The target was a FixJ family two-component response regulator.

Target sequence: MTENSTGDVLALIPYDMQRSMRYLVNAVVGVLTICDNADDFAQHSRQKIYAVALIPASLPTQEWWTLWGLLSTMEPQPSILVYTLSSDFPMWSAVLEAGGFDVLVAPFTEVNLRTAVESATNYFYQRLTY

Starting antibody Fv, numbered sequentially along its heavy (H:) and light (L:) chains: VH: QVQLQQSGTELKKPGASVKISCKATGYIFNLFYIEWIKQRPGHGLEWIGEIYPYNSYANYNENFKGKATFTANTSSNTVYMQLSSLTSEDSAVYYCARKGGGNVLKYWGQGTLVTVSA VL: DIVMTQSQKFMSTSVGDRVSVTCKASQNIYRFLAWYQEKPGQSPKTLIYSATTRDSGVPDRFTGSASGTDFTLTITNVQSEDLAEYFCQQTLSRRLTFGGGTKLEIK

In silico complex, binder last:
Amino acid sequence: MTENSTGDVLALIPYDMQRSMRYLVNAVVGVLTICDNADDFAQHSRQKIYAVALIPASLPTQEWWTLWGLLSTMEPQPSILVYTLSSDFPMWSAVLEAGGFDVLVAPFTEVNLRTAVESATNYFYQRLTY
Amino acid sequence: QVQLQQSGTELKKPGASVKISCKATGYIFNLFYIEWIKQRPGHGLEWIGEIYPYNSYANYNENFKGKATFTANTSSNTVYMQLSSLTSEDSAVYYCARKGGGNVLKYWGQGTLVTVSA
Amino acid sequence: DIVMTQSQKFMSTSVGDRVSVTCKASQNIYRFLAWYQEKPGQSPKTLIYSATTRDSGVPDRFTGSASGTDFTLTITNVQSEDLAEYFCQQTLSRRLTFGGGTKLEIK
Repeated sequence: MTENSTGDVLALIPYDMQRSMRYLVNAVVGVLTICDNADDFAQHSRQKIYAVALIPASLPTQEWWTLWGLLSTMEPQPSILVYTLSSDFPMWSAVLEAGGFDVLVAPFTEVNLRTAVESATNYFYQRLTY
Repeated sequence: QVQLQQSGTELKKPGASVKISCKATGYIFNLFYIEWIKQRPGHGLEWIGEIYPYNSYANYNENFKGKATFTANTSSNTVYMQLSSLTSEDSAVYYCARKGGGNVLKYWGQGTLVTVSA
Repeated sequence: DIVMTQSQKFMSTSVGDRVSVTCKASQNIYRFLAWYQEKPGQSPKTLIYSATTRDSGVPDRFTGSASGTDFTLTITNVQSEDLAEYFCQQTLSRRLTFGGGTKLEIK
């Protein structure tokens, strides 16, 4: 059991996303892997076990669904955090029904991001340890 | 309301092929894999494999590679399983199913009976 | 593969009784176990997931428990409608594997 309350995080943060998101995630997450695109995400997902997957709601439609299918194949499956800049994410309830852990809506703060990642980490390890 | 509606009973001869359909309604089709399950009398349940309908990505149980092939028609929210080179061991009820959370099968089709007899 | 074994193929009981259906995993699967009920002429229905959690709408008389790799579905106050086959399934791996099933007969 680590002294850090966050587990390993695999984050997809597109290079055209705001620098503030990259900065905040680095500030609150102990072990972080950042990917710019879904192909890079797929490559890293095969290299180690992640407790949390942090992915954007705002991807092109084909990339979004391909990423969603990939997340379902990770074993053990990470806790999935979807983040969005818009409060009108129409798939919110469906994502949660399909096994998403939570949906985070901007504005992002160090506090709300840390809380979400810590909760997602705890949920992942609870699933492993029973 | 989530529903998985399968095609009807099939009577086939050895060596033939069969294609079973599974039409999904009541949920966002692209969010979920569709699982295929075989049930023989007295033999319990056996996972055949799964398909992600959006791009037809499929994972097969090794025991069914070459036997089963999955396809999807996303415009009709339907997935298909084709069984080739049928033998009497393929006589079974076949289910399509969708997971809920984790790997738990939450929603099941009504089943399709396939009977293979010489 | 993770092998799930239900050693009891058939069980007979009476209305009002307590019965336990058992399932053993070939390796540690933690709490990743589900129980299904298949009534004659019907498709399987989820009873228990995460080893102990009842699915919505499942009566309180169905309970799941676990000890190591041994899992138990207990039915108290058995009803005539509980005539069914009961299957366990490990939910740890996407390569799904099932127990062989236990048919419960009600006298």

All structures and binding effects here were computed, not measured.

## Design 1: H:Leu31 and H:Tyr33

Methionine went in place of H:Leu31 and tryptophan in place of H:Tyr33. By the model's reckoning, this variant bound more strongly than the starting antibody, and it became the reference. The flexible methionine kept leucine's contacts with the target's Trp65, Trp68 and Ala94 and also reached Val95. The tryptophan preserved a hydrogen bond to the Gly69 backbone, added one to Ser72 and rested against Thr73. Either replacement could have supplied the gain.

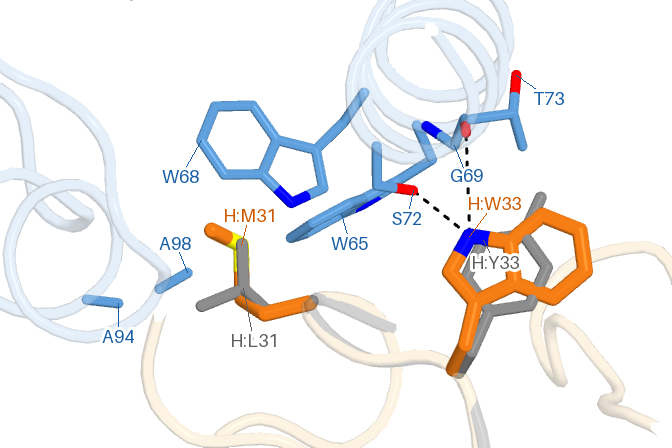
Methionine at H:31 and tryptophan at H:33 near Trp65, Trp68 and Ser72, with old side chains gray, new ones orange and target residues blue. In every panel, a dashed line is a polar contact in that particular model; the text follows the consensus of the predictions, so the two can differ.

## Design 2: H:Asn30 and L:Leu92

With arginine in place of H:Asn30 and glutamate in place of L:Leu92, the variant showed sharply reduced predicted binding. The asparagine had lain against the target's Trp65, while the leucine only grazed Glu75. A new negative charge near Glu75 may have been unwelcome, but the model found no reliable arrangement to check this against.

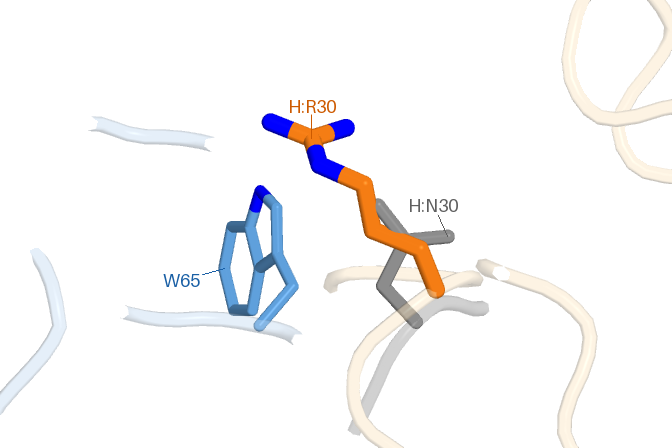
Arginine in place of H:Asn30, beside Trp65.

## Design 3: H:Gly100

For asparagine in place of H:Gly100, we'd expect stronger binding than the reference's, and the replacement was kept. Both residues merely brushed the target's Glu97 and Ala98. Next door, however, H:Gly101 gained a backbone-to-backbone hydrogen bond with Glu97, while contacts with Trp65 and Tyr130 lapsed elsewhere. Asparagine may have helped by shaping the CDR-H3 loop.

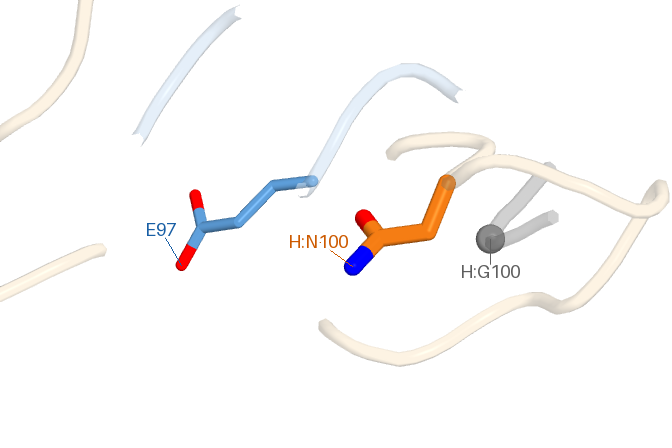
Asparagine in place of H:Gly100, near Glu97.

## Design 4: H:Phe32 and H:Tyr52

Threonine in place of H:Phe32, with leucine in place of H:Tyr52, made a far weaker binder in the model. The phenylalanine had covered the target's Glu97 and Ala98, and the tyrosine had hydrogen-bonded to the backbone of Trp65 and Gly69. Losing both rings probably removed useful surface, though the new complex was too uncertain to interpret.

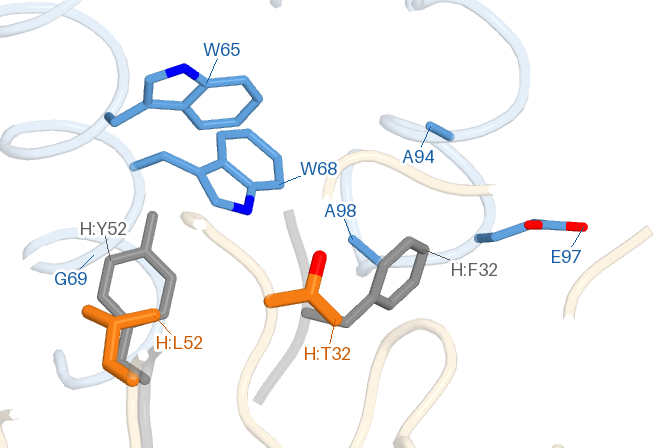
Threonine at H:32 and leucine at H:52, overlaid on the earlier pose near Trp65, Gly69, Glu97 and Ala98.

## Design 5: H:Tyr52

Lysine in place of H:Tyr52, on its own, showed greatly reduced predicted binding. No dependable structure emerged. A flexible, charged chain was presumably a poor substitute for a flat ring against the target's helix at Gly69, where the absence of a side chain leaves the backbone exposed.

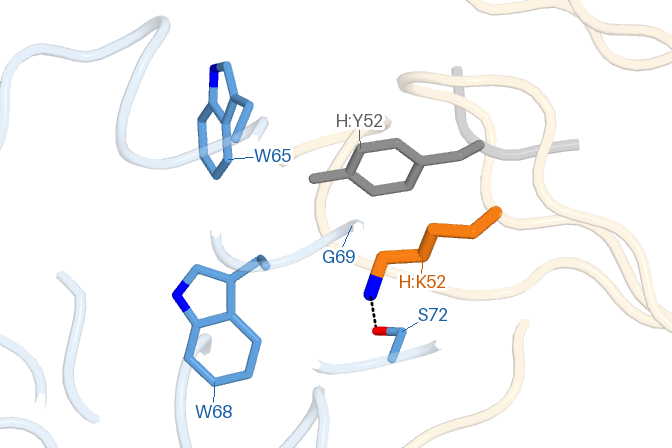
Lysine in place of H:Tyr52, near Trp65 and Gly69.

## Design 6: H:Tyr52 and H:Tyr54

With phenylalanine in place of H:Tyr52 and asparagine in place of H:Tyr54, expected binding was stronger, making this the new reference. Phenylalanine gave up tyrosine's hydrogen bonds but lay against the target's Trp65 and Gly69, suggesting that the ring mattered more than the hydroxyl. At H:54, tyrosine had simply leaned on Gln62 and Trp65; asparagine kept the Trp65 contact and hydrogen-bonded to Gln62 and Thr66. Backbone bonds to Gln77 and Arg127 also appeared elsewhere, while one to Trp68 was lost.

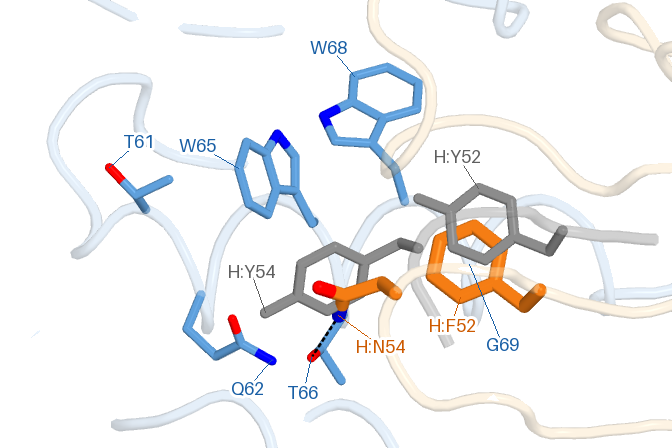
Phenylalanine at H:52 and asparagine at H:54, with Gln62, Trp65, Thr66 and Gly69.

## Design 7: H:Lys99 and L:Phe32

Glutamine went in place of H:Lys99 and glutamate in place of L:Phe32. The model judged the result a far weaker binder and could not place it with confidence. The lysine had hardly met the target's Ser72, but the phenylalanine had nestled against Pro76, Arg127 and Leu128. Losing that ring was a plausible cause, even with glutamate offering a charge partner for Arg127.

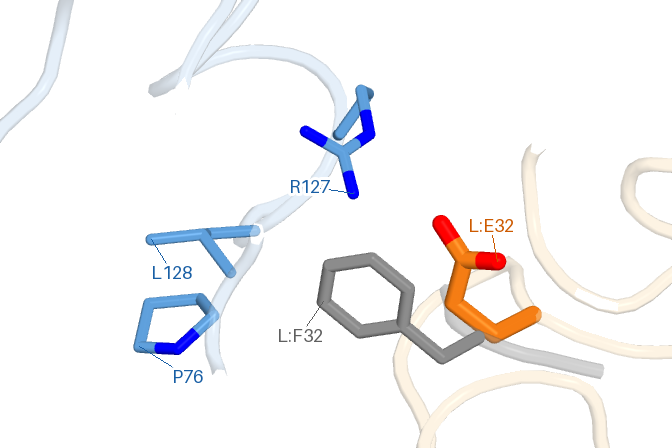
Glutamate in place of L:Phe32, near Pro76, Arg127 and Leu128.

## Design 8: H:Asn100

The variant with alanine in place of H:Asn100 showed much poorer predicted binding. The contacts did not explain this, since both residues only skimmed the target's Glu97. With asparagine now outperforming both glycine and alanine, its polar side chain may have been supporting the loop's conformation.

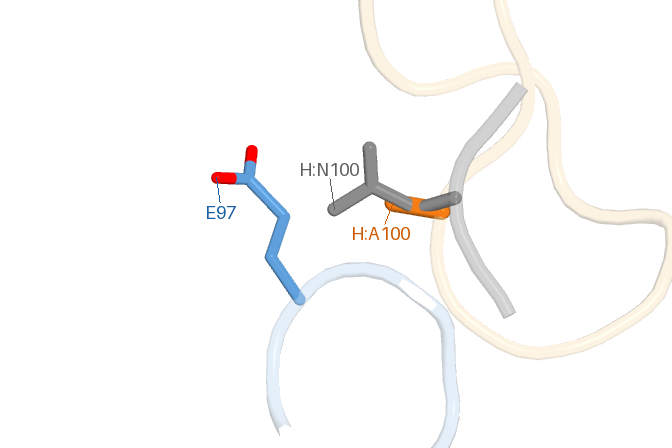
Alanine in place of H:Asn100, near Glu97.

## Design 9: H:Phe32 and L:Ser93

For methionine in place of H:Phe32 and glycine in place of L:Ser93, we'd expect binding far below the reference's. Methionine still met the target's Glu97 and Ala98, and L:93 stayed at the fringe, but the antibody shifted. Despite some new contacts, H:Trp33 lost its hydrogen bonds to Gly69 and Ser72, and H:Ile28 left Met91. Either replacement might have unsettled the fit.

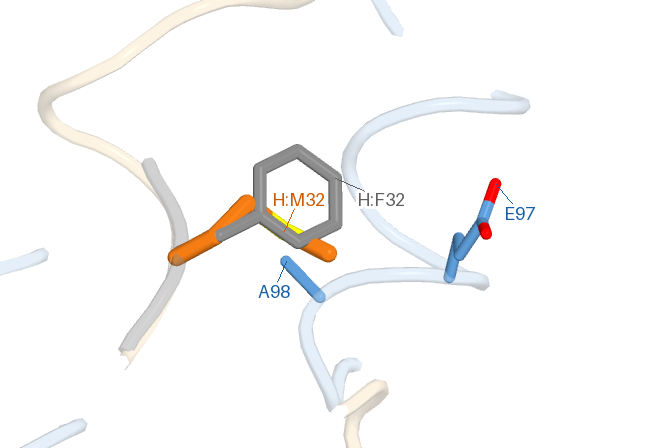
Methionine in place of H:Phe32 near Glu97 and Ala98, with the old binder overlaid on the new pose.

## Design 10: H:Met31 and H:Phe32

Phenylalanine in place of H:Met31, with methionine in place of H:Phe32, was by the model's reckoning far weaker, with no trustworthy structure. H:Met31 had fitted among the target's Trp65, Trp68, Met91, Ala94 and Val95, where a rigid ring may have been too bulky. The loss of H:Phe32 from Glu97 and Ala98 could equally have been responsible.

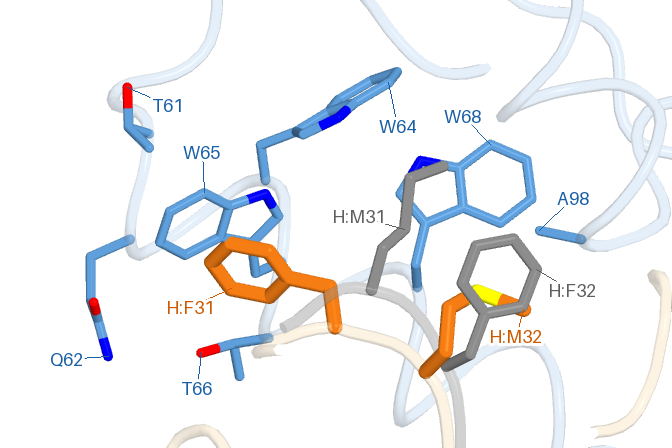
Phenylalanine at H:31 and methionine at H:32, overlaid on the earlier pose near Trp65, Trp68 and Ala98.

## Design 11: L:Phe32 and L:Ser50

Tyrosine in place of L:Phe32 and leucine in place of L:Ser50 showed improved predicted binding, and both were carried forward. Tyrosine gave up the target's Leu128 but stayed against Pro76 and Arg127, adding a hydrogen bond to the latter. Leucine reached Arg127 too, where serine had made no lasting contact. The pair seemed to suit arginine's long hydrocarbon stem and polar tip.

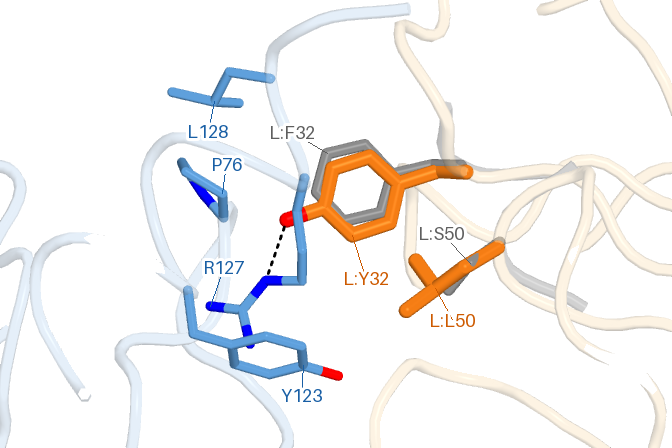
Tyrosine at L:32 and leucine at L:50, near Pro76 and Arg127.

## Design 12: H:Ile28 and H:Trp33

With phenylalanine in place of H:Ile28 and tyrosine in place of H:Trp33, expected binding was about on par with the reference, which stayed unchanged. Phenylalanine added the target's Ala94 to the existing Trp65 and Met91 contacts. Tyrosine covered Gly69, Ser72 and Thr73 but lacked tryptophan's hydrogen bonds. A gain and a loss may have cancelled, or neither mattered much.

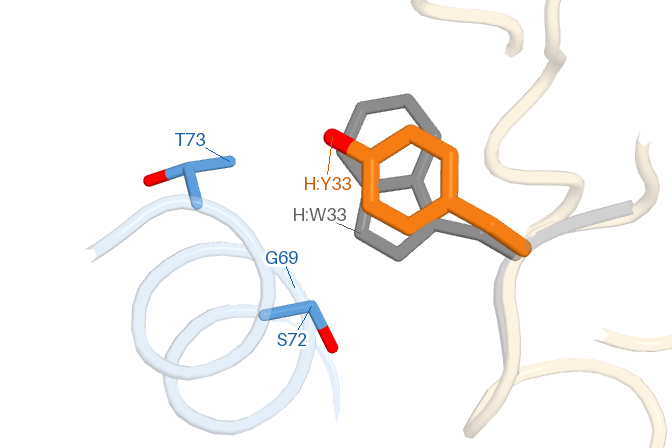
Tyrosine in place of H:Trp33, with Gly69, Ser72 and Thr73.

## Design 13: H:Gly102 and L:Tyr32

Arginine in place of H:Gly102 and proline in place of L:Tyr32 gave a far weaker modelled binder. Arginine hydrogen-bonded to the target's Tyr123, but glycine's backbone bond to Gln77 disappeared. Proline scarcely reached Arg127, giving up tyrosine's hydrogen bond and its contact with Pro76. Neighboring L:Arg31 also lost its backbone bond to Arg127, so proline may have disturbed the loop as well.

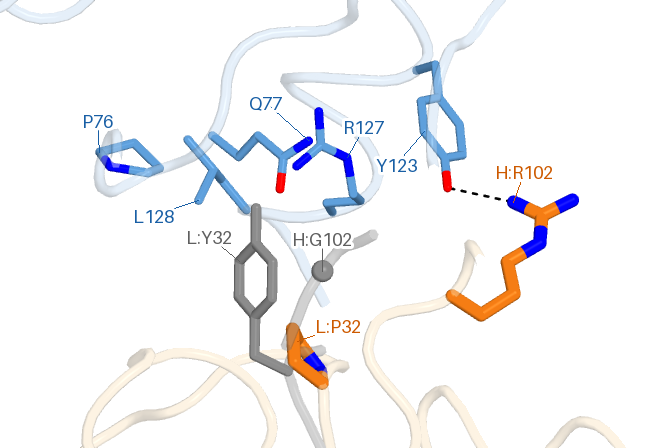
Arginine at H:102 and proline at L:32, near Gln77, Tyr123 and Arg127.

## Design 14: H:Trp33 and H:Asn54

The variant with lysine in place of H:Trp33 and tyrosine in place of H:Asn54 showed a steep drop in predicted binding. Lysine kept the hydrogen bond to the target's Ser72 but lost Gly69 and Thr73, and tyrosine lacked asparagine's bonds to Gln62 and Thr66. CDR-H3 also lost its backbone bonds to Glu97 and Gln77. New light-chain bonds to Glu75 and Tyr130 apparently could not compensate.

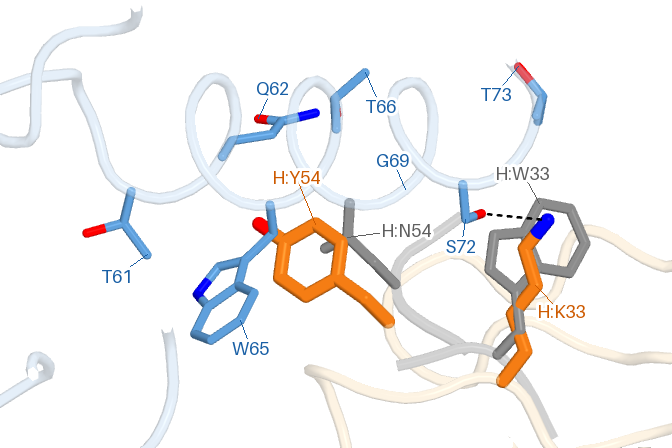
Lysine at H:33 and tyrosine at H:54, near Gln62, Thr66, Gly69 and Ser72.

## Design 15: H:Gly102

For tyrosine in place of H:Gly102, we'd expect stronger binding than the reference's, and it was kept. The backbone hydrogen bond to the target's Gln77 survived, while the new side chain settled against Gln77 and Arg127 and hydrogen-bonded to the Gly99 backbone. It appeared to fill space that glycine had left empty.

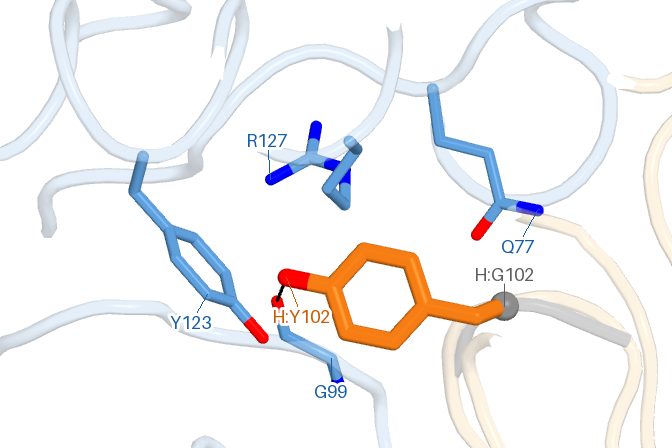
Tyrosine in place of H:Gly102, with Gln77, Gly99 and Arg127.

## What this target wanted

Design 15 was the best overall, with predicted binding far stronger than the starting antibody's. It carried the replacements from designs 1, 3, 6, 11 and 15.

Final sequence: VH: QVQLQQSGTELKKPGASVKISCKATGYIFNMFWIEWIKQRPGHGLEWIGEIFPNNSYANYNENFKGKATFTANTSSNTVYMQLSSLTSEDSAVYYCARKNGYNVLKYWGQGTLVTVSA VL: DIVMTQSQKFMSTSVGDRVSVTCKASQNIYRYLAWYQEKPGQSPKTLIYLATTRDSGVPDRFTGSASGTDFTLTITNVQSEDLAEYFCQQTLSRRLTFGGGTKLEIK

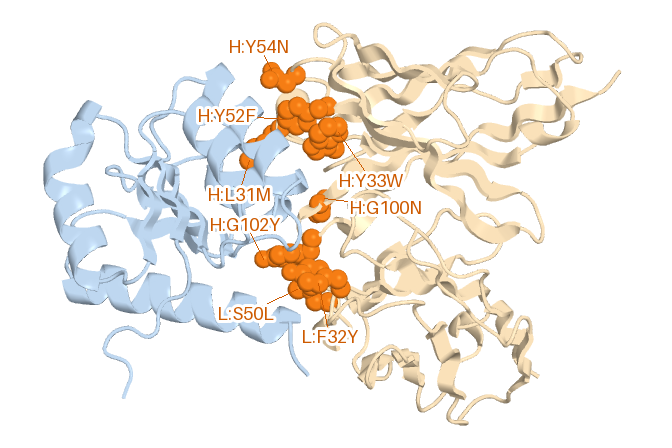
The final complex, with the target pale blue, the binder pale orange and side chains that differ from the start as orange spheres.

Along the target's helix from Trp65 to Thr73, the predictions favored flexible, nonpolar methionine at H:31, aromatic rings at H:33 and H:52, and small, polar asparagine at H:54. Phenylalanine at H:32, over Glu97 and Ala98, looked worth keeping, though it was never replaced alone. Glu97 also formed a salt bridge with H:Arg98 and hydrogen bonds with H:Gly101 and H:Tyr107.

Around the target's Arg127, the predictions favored tyrosines at H:102 and L:32, which combined broad contact with hydrogen bonding, alongside leucine at L:50. They also preferred asparagine at H:100, despite its minimal contact.

The clearest things to avoid were lysine at H:52 and alanine at H:100, each predicted to be very costly alone. More broadly, every design that traded an interface ring at H:32, H:33, H:52 or L:32 for a nonaromatic residue fared far worse in the model, although most carried a second replacement.